Designing a nanobody against HspQ

The target is heat shock protein HspQ from Candidatus Marinimicrobia: MAYKFKIGHVVHHQRYDYFGVIFHADEVCRAEDRWYYRNRTQPTRQQPWYNVLVDGGSETYVAEENLEFDRTGKRIVHPMLNQMFLSYHDGRYFEMSLN

The starting nanobody, numbered sequentially along its chain: EVQLQASGGGLVQAGGSLRLSCAASGRTFSINTVAWFRQAPGKEREFVTAINWILNKTSYTDSVKGRFTISRDNAKNTVYLEMNSLKPEDTAVYYCATIIGGPPDFVTGEDDYDYWGQGTQVTVSS

Predicted starting complex, target first:
Amino acid sequence: MAYKFKIGHVVHHQRYDYFGVIFHADEVCRAEDRWYYRNRTQPTRQQPWYNVLVDGGSETYVAEENLEFDRTGKRIVHPMLNQMFLSYHDGRYFEMSLN
Amino acid sequence: EVQLQASGGGLVQAGGSLRLSCAASGRTFSINTVAWFRQAPGKEREFVTAINWILNKTSYTDSVKGRFTISRDNAKNTVYLEMNSLKPEDTAVYYCATIIGGPPDFVTGEDDYDYWGQGTQVTVSS
Repeated sequence: MAYKFKIGHVVHHQRYDYFGVIFHADEVCRAEDRWYYRNRTQPTRQQPWYNVLVDGGSETYVAEENLEFDRTGKRIVHPMLNQMFLSYHDGRYFEMSLN
Repeated sequence: EVQLQASGGGLVQAGGSLRLSCAASGRTFSINTVAWFRQAPGKEREFVTAINWILNKTSYTDSVKGRFTISRDNAKNTVYLEMNSLKPEDTAVYYCATIIGGPPDFVTGEDDYDYWGQGTQVTVSS
């Protein structure tokens, strides 16, 4: 499947109206059934799902259909942000991997 | 991993107040939700209240609304439960529990919580 978002993209959750930064992506939902059925909705597992650092702290795992690109230019505040990313440009944070 | 330490319990007369603390340590940066549960003697453990970071909201079981207040202090990685107008039926062991990296929805079922603190006893005399 093609991913709509890349690592470091700032995204907005359409239903819960929060912002965050993508730090991992799966082609399909990798969550266990117990976790998946805790959600109020069950977006199809057969789409990309993203791990997101939520502005203000915390993290979550979100189906692609629930996310959109950030249009505000809002900078994200998260304790792990500076450990994962070095810079920000035009709606996306950029990482440097060790290798 | 996250460790939780609940404290602040004690004996109080009906109408009195207590403040419970739930201190978190370990991988606290990913805490999503902290909840308080309680278990009275001979009864099942029940949901009392929760605070959710993502929704920036609190939730309370009906019997404590208006009397209990949950809050957080991110600088200390601590969640507080302020209990006012205490009644004998509030007597229980109080437990804090947390969800790490979970969905943003409120969850009242104890089976969905990842880490649990030791209980702290609250006793309300008539």

Every structure and binding outcome here comes from computation, not experiment.

1. Q: Should Asp105 to Ser, in the binder's CDR3, count as a gain-of-binding variant? A: No, predicted binding is neutral. The swap removes a negative charge, but neither version settles into a reliable pose, so no contact can be assigned. The starting design remains the baseline.

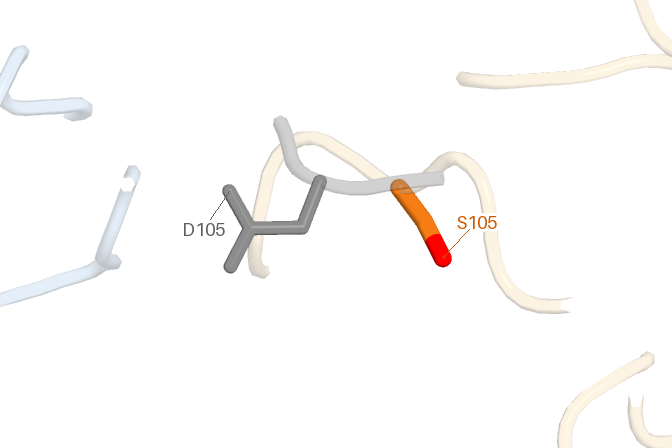
Asp105 to Ser, with the old side chain gray and the new one orange; target residues, blue in close-ups, are too distant to appear here. Here and below, any dashes link polar atoms that lie close in one sampled model; the description keeps to bonds found in a majority of the models.

2. Q: Is Asn32 to His, in CDR1, likely to make the binder stickier toward the target? A: No, it is predicted to be less sticky. A ring replaces a small amide, but with both poses uncertain, the cause is unknown. The baseline stays.

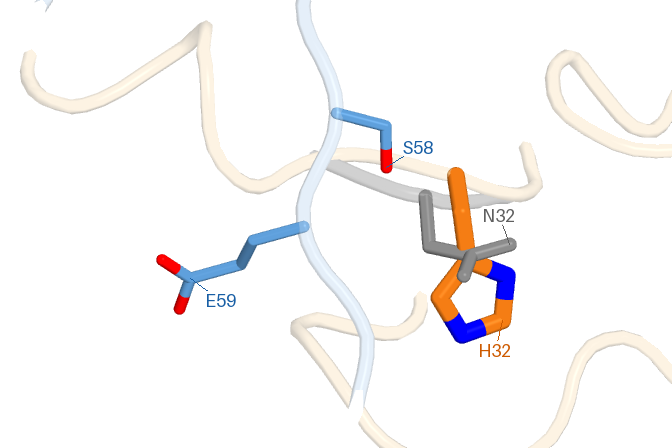
Asn32 to His, with target Ser58 and Glu59.

3. Q: Would I regret ordering Ile31 to Gln, in CDR1? A: Probably; predicted binding gets worse. A branched hydrophobic side chain becomes polar, and there is no dependable pose to explain the loss. Ile31 stays.

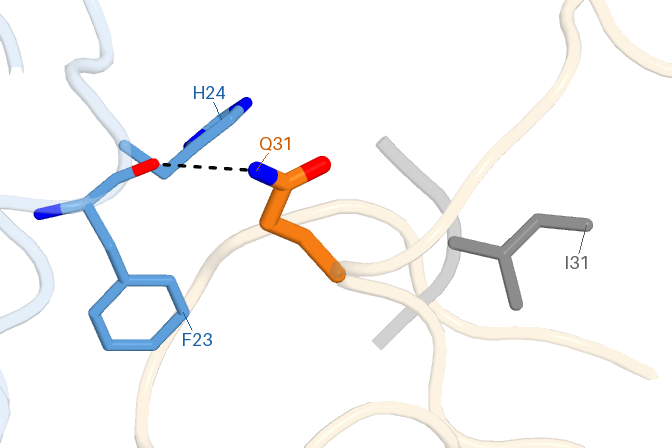
Ile31 to Gln, with target Phe23 and His24.

4. Q: Is Ser30 to Asp, in CDR1, a gain-of-binding variant? A: No, it loses predicted binding. A small hydroxyl gives way to a charged carboxylate, whose partners cannot be identified while the binder's placement is unresolved. Ser30 stays.

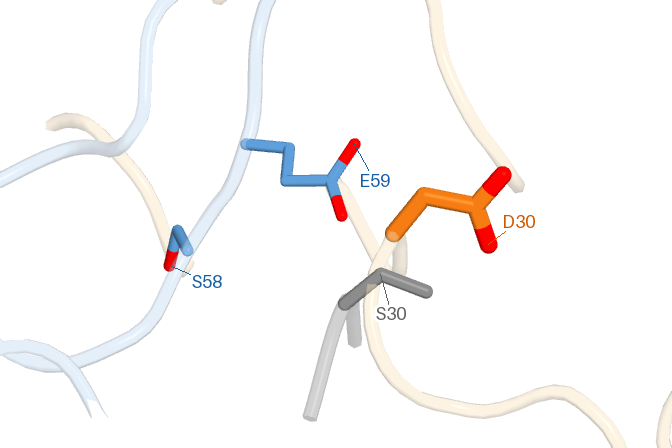
Ser30 to Asp, with target Ser58 and Glu59.

5. Q: Does Ile31 to Asn make the binder stickier? A: No, weaker binding is expected. Both amides fare worse than isoleucine, suggesting that this CDR1 position prefers a hydrophobic side chain, though no trustworthy pose shows why. The baseline holds.

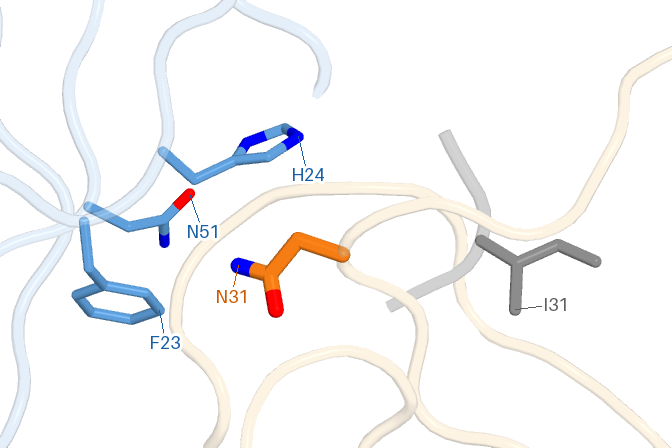
Ile31 to Asn, with target Phe23, His24 and Asn51.

6. Q: Is Gly101 to Asp, in CDR3, an order I'd regret? A: Probably; modelled binding drops. The swap adds charge and restricts a flexible backbone. Either might matter, but the pose remains uncertain, and the variant is set aside.

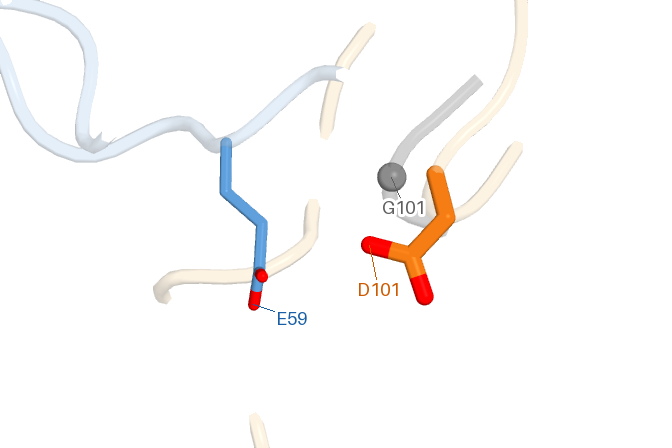
Gly101 to Asp, with target Glu59.

7. Q: Does Asp112 to Trp, in CDR3, gain binding? A: No, it is predicted to lose binding. A large aromatic ring replaces an acid, again without a pose firm enough to interpret. The starting design is still the baseline.

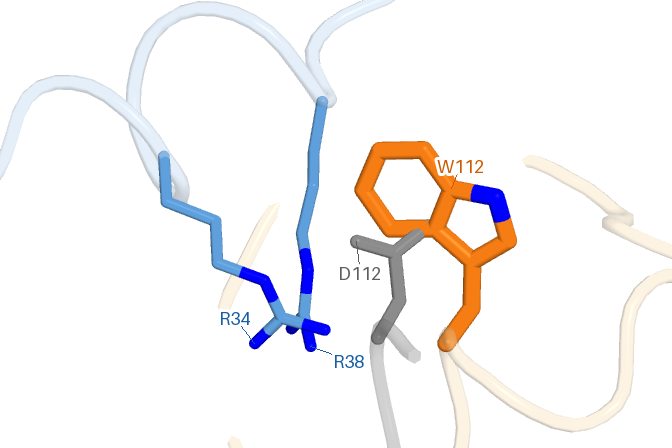
Asp112 to Trp, with target Arg34 and Arg38.

8. Q: Is Phe29 to Trp, in CDR1, likely to make the binder stickier? A: Yes, the prediction is stickier, and this becomes the baseline. A credible pose appears where there was none. Trp29 rests against target Phe23, Leu53, Glu59, His78 and Met80, and forms a backbone-to-backbone hydrogen bond with target Ser58. The broader indole ring plausibly covers this largely hydrophobic patch well enough to anchor the loop.

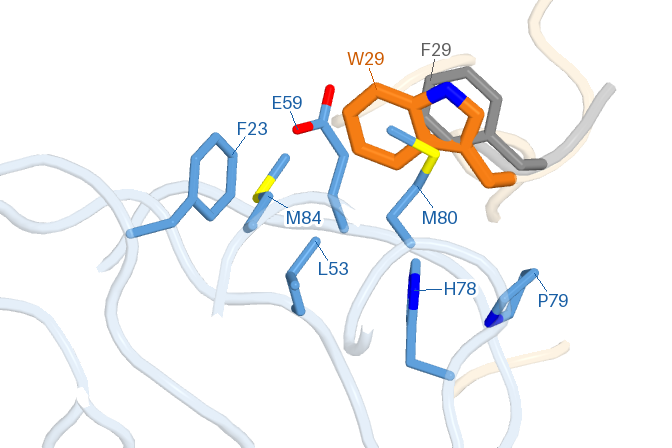
Phe29 to Trp, with target residues including Phe23, Leu53, Glu59, His78 and Met80.

9. Q: Would I regret ordering Ile54 to Val, in CDR2? A: Not really; predicted binding is about unchanged. Valine, one carbon smaller, touches the same target residues, Tyr18, Val54 and Thr60, so either branched side chain seems adequate. Binder Gly102 loses its backbone hydrogen bond to target Thr60 at no evident cost. Ile54 stays.

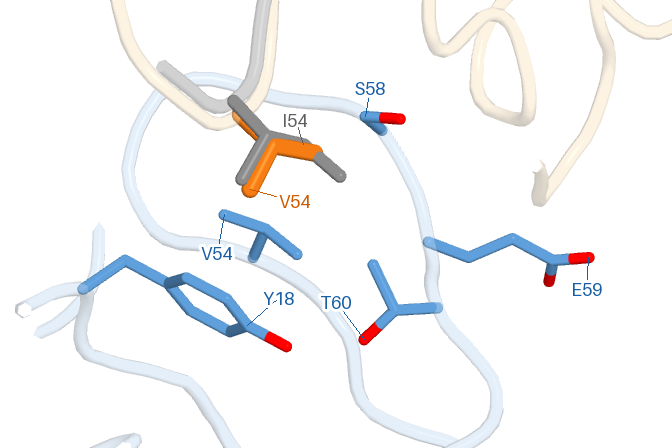
Ile54 to Val, with target residues including Tyr18, Val54 and Thr60.

10. Q: Should Asn52 to Glu, in CDR2, be considered a gain-of-binding variant? A: Yes, it gains predicted binding and joins Trp29 in the baseline. Neither side chain keeps a lasting contact with the target. Elsewhere, binder Trp53 now leans on target Ser58, and binder Asp112 forms a salt bridge with target Arg34. The benefit may be indirect, through loop positioning, but the contacts do not show how.

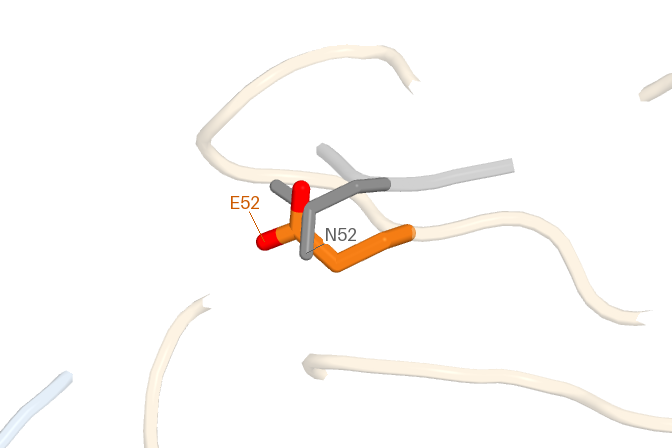
Asn52 to Glu, with no target residue near enough to draw.

11. Q: Will Pro104 to Val, in CDR3, make the binder stickier? A: No, predicted binding hardly moves. Proline lies against target Tyr16, whereas valine finds no stable partner. Binder Pro103 also leaves target Trp35 and Asn39, and the bridge from binder Asp112 to target Arg34 disappears. A new backbone hydrogen bond between binder Gly102 and target Glu59 may compensate. The baseline keeps Pro104.

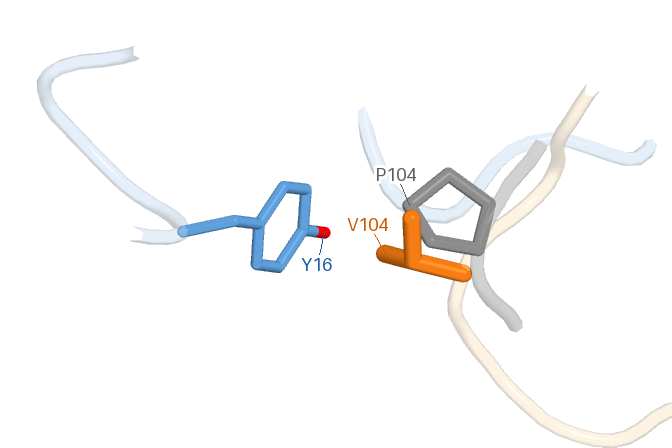
Pro104 to Val, with target Tyr16.

12. Q: Is Gly101 to Ile, in CDR3, something I'd regret ordering? A: No, predicted binding improves greatly, and the swap enters the baseline. Glycine only grazes target Trp35, Glu59, Thr60 and Tyr61. Isoleucine nestles against the last three and hydrogen-bonds to Trp35 through its backbone. Binder Asp114 gains a salt bridge with target Arg38, while three contacts go: binder Gly102 with target Thr60, binder Pro103 with target Trp35, and binder Asp112 with target Arg34.

Isoleucine probably fills space along the target strand that glycine leaves empty. Aspartate's earlier loss here is consistent with a need for nonpolar bulk beside an acidic residue.

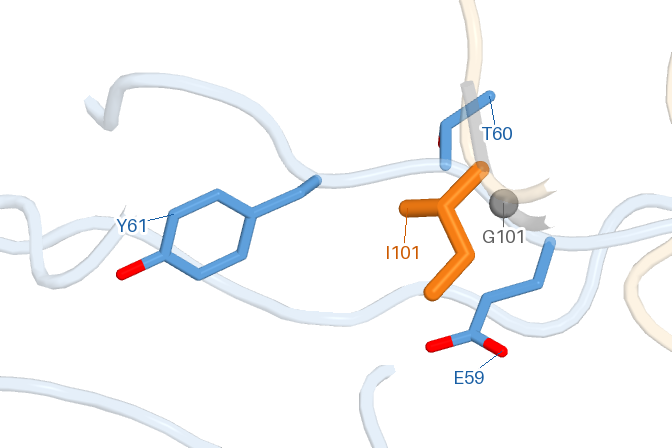
Gly101 to Ile, with target Glu59, Thr60 and Tyr61.

13. Q: Is Ser30 to Thr, in CDR1, a gain-of-binding variant? A: No, it loses predicted binding. Serine sits against target Glu59 and hydrogen-bonds to it; threonine merely brushes Ser58 and Glu59. Binder Arg27 also loses its salt bridge to Glu59, and binder Trp29 slips off target Phe23 and Leu53. The extra methyl may displace the loop. Since aspartate also fared worse, this position seems to have little room, and Ser30 stays.

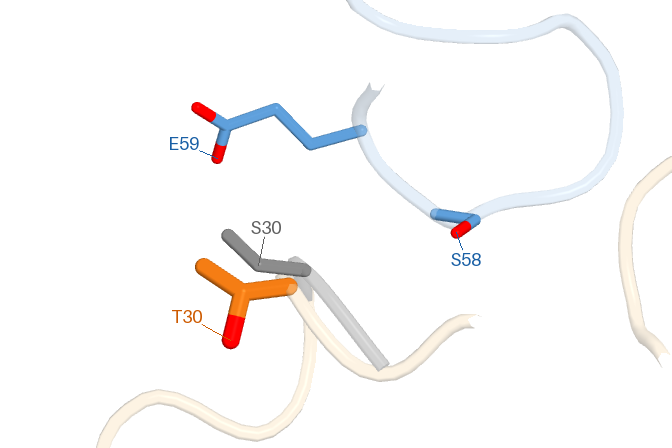
Ser30 to Thr, with target Ser58 and Glu59.

14. Q: Does reverting Trp29 to Phe, in CDR1, make the binder stickier? A: No, it is expected to be less sticky. Phenylalanine keeps target Leu53, His78 and Met80 and the backbone bond to Ser58, but no longer reaches Phe23 or Glu59. That supports the inference that the larger ring's reach matters. Trp29 stays.

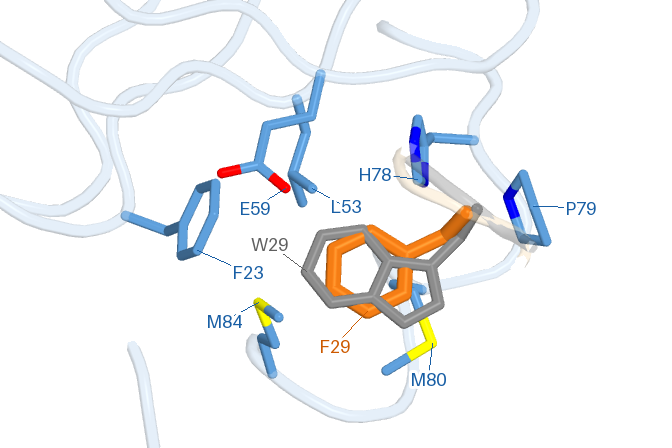
Trp29 to Phe, with target residues including Phe23, Leu53, Glu59, His78 and Met80.

15. Q: Would I regret ordering Asp111 to Met, in CDR3? A: Not really; computed binding is much the same. Aspartate's backbone hydrogen-bonds to target Arg34, while methionine holds no persistent contact. Apparently neither that bond nor this charge contributes much. The baseline is unchanged.

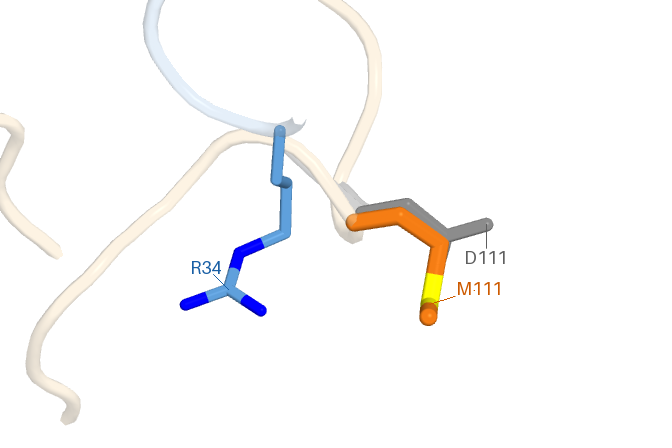
Asp111 to Met, with target Arg34.

16. Q: Does Asp111 to Val gain binding? A: No, the prediction is neutral. Valine retains the backbone hydrogen bond to target Arg34, which needs no particular side chain. This CDR3 position appears tolerant, and the baseline keeps Asp111.

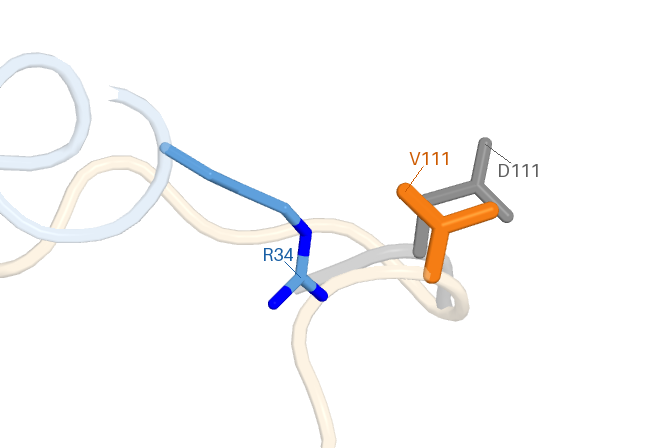
Asp111 to Val, with target Arg34.

The best design overall carries Phe29 to Trp, Asn52 to Glu and Gly101 to Ile. It has a confidently modelled interface and is predicted to bind far better than the start: EVQLQASGGGLVQAGGSLRLSCAASGRTWSINTVAWFRQAPGKEREFVTAIEWILNKTSYTDSVKGRFTISRDNAKNTVYLEMNSLKPEDTAVYYCATIIIGPPDFVTGEDDYDYWGQGTQVTVSS

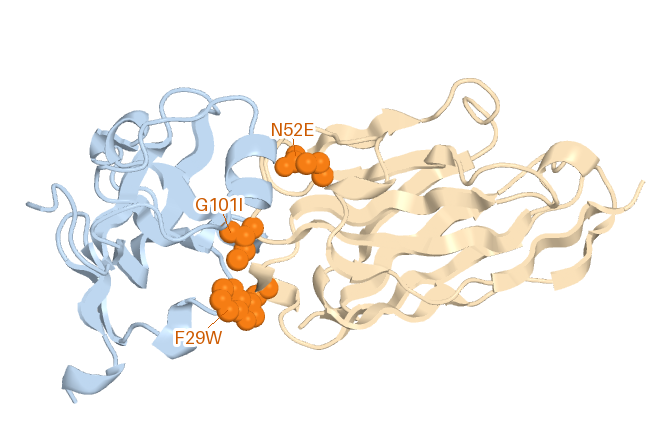
The final complex, with the target pale blue, the binder pale orange and the changed side chains as orange spheres.

What does HspQ want from a binder? The predictions favor two hydrophobic anchors: tryptophan at binder position 29, spanning target Phe23, Leu53, His78 and Met80, and isoleucine at 101, along target Glu59, Thr60 and Tyr61. Between these patches, target Glu59 takes a salt bridge from binder Arg27 and a hydrogen bond from the small Ser30. In CDR2, they favor glutamate at 52, apparently indirectly, and accept isoleucine or valine at 54 against target Tyr18 and Val54.

Acidic CDR3 residues meet the target's arginines: Asp105 pairs with Arg40, Asp114 pairs with Arg34 and Arg38, and Asp112 lies against Arg38. Their individual worth is uncertain, since none was varied in a reliable pose. Binder positions 104 and 111 tolerate the swaps tried.

The predictions argue against shrinking the ring at binder position 29, enlarging Ser30 or leaving glycine at 101. On weaker evidence, from uncertain poses, they also disfavor amides at 31, histidine at 32, aspartate at 101 and tryptophan at 112.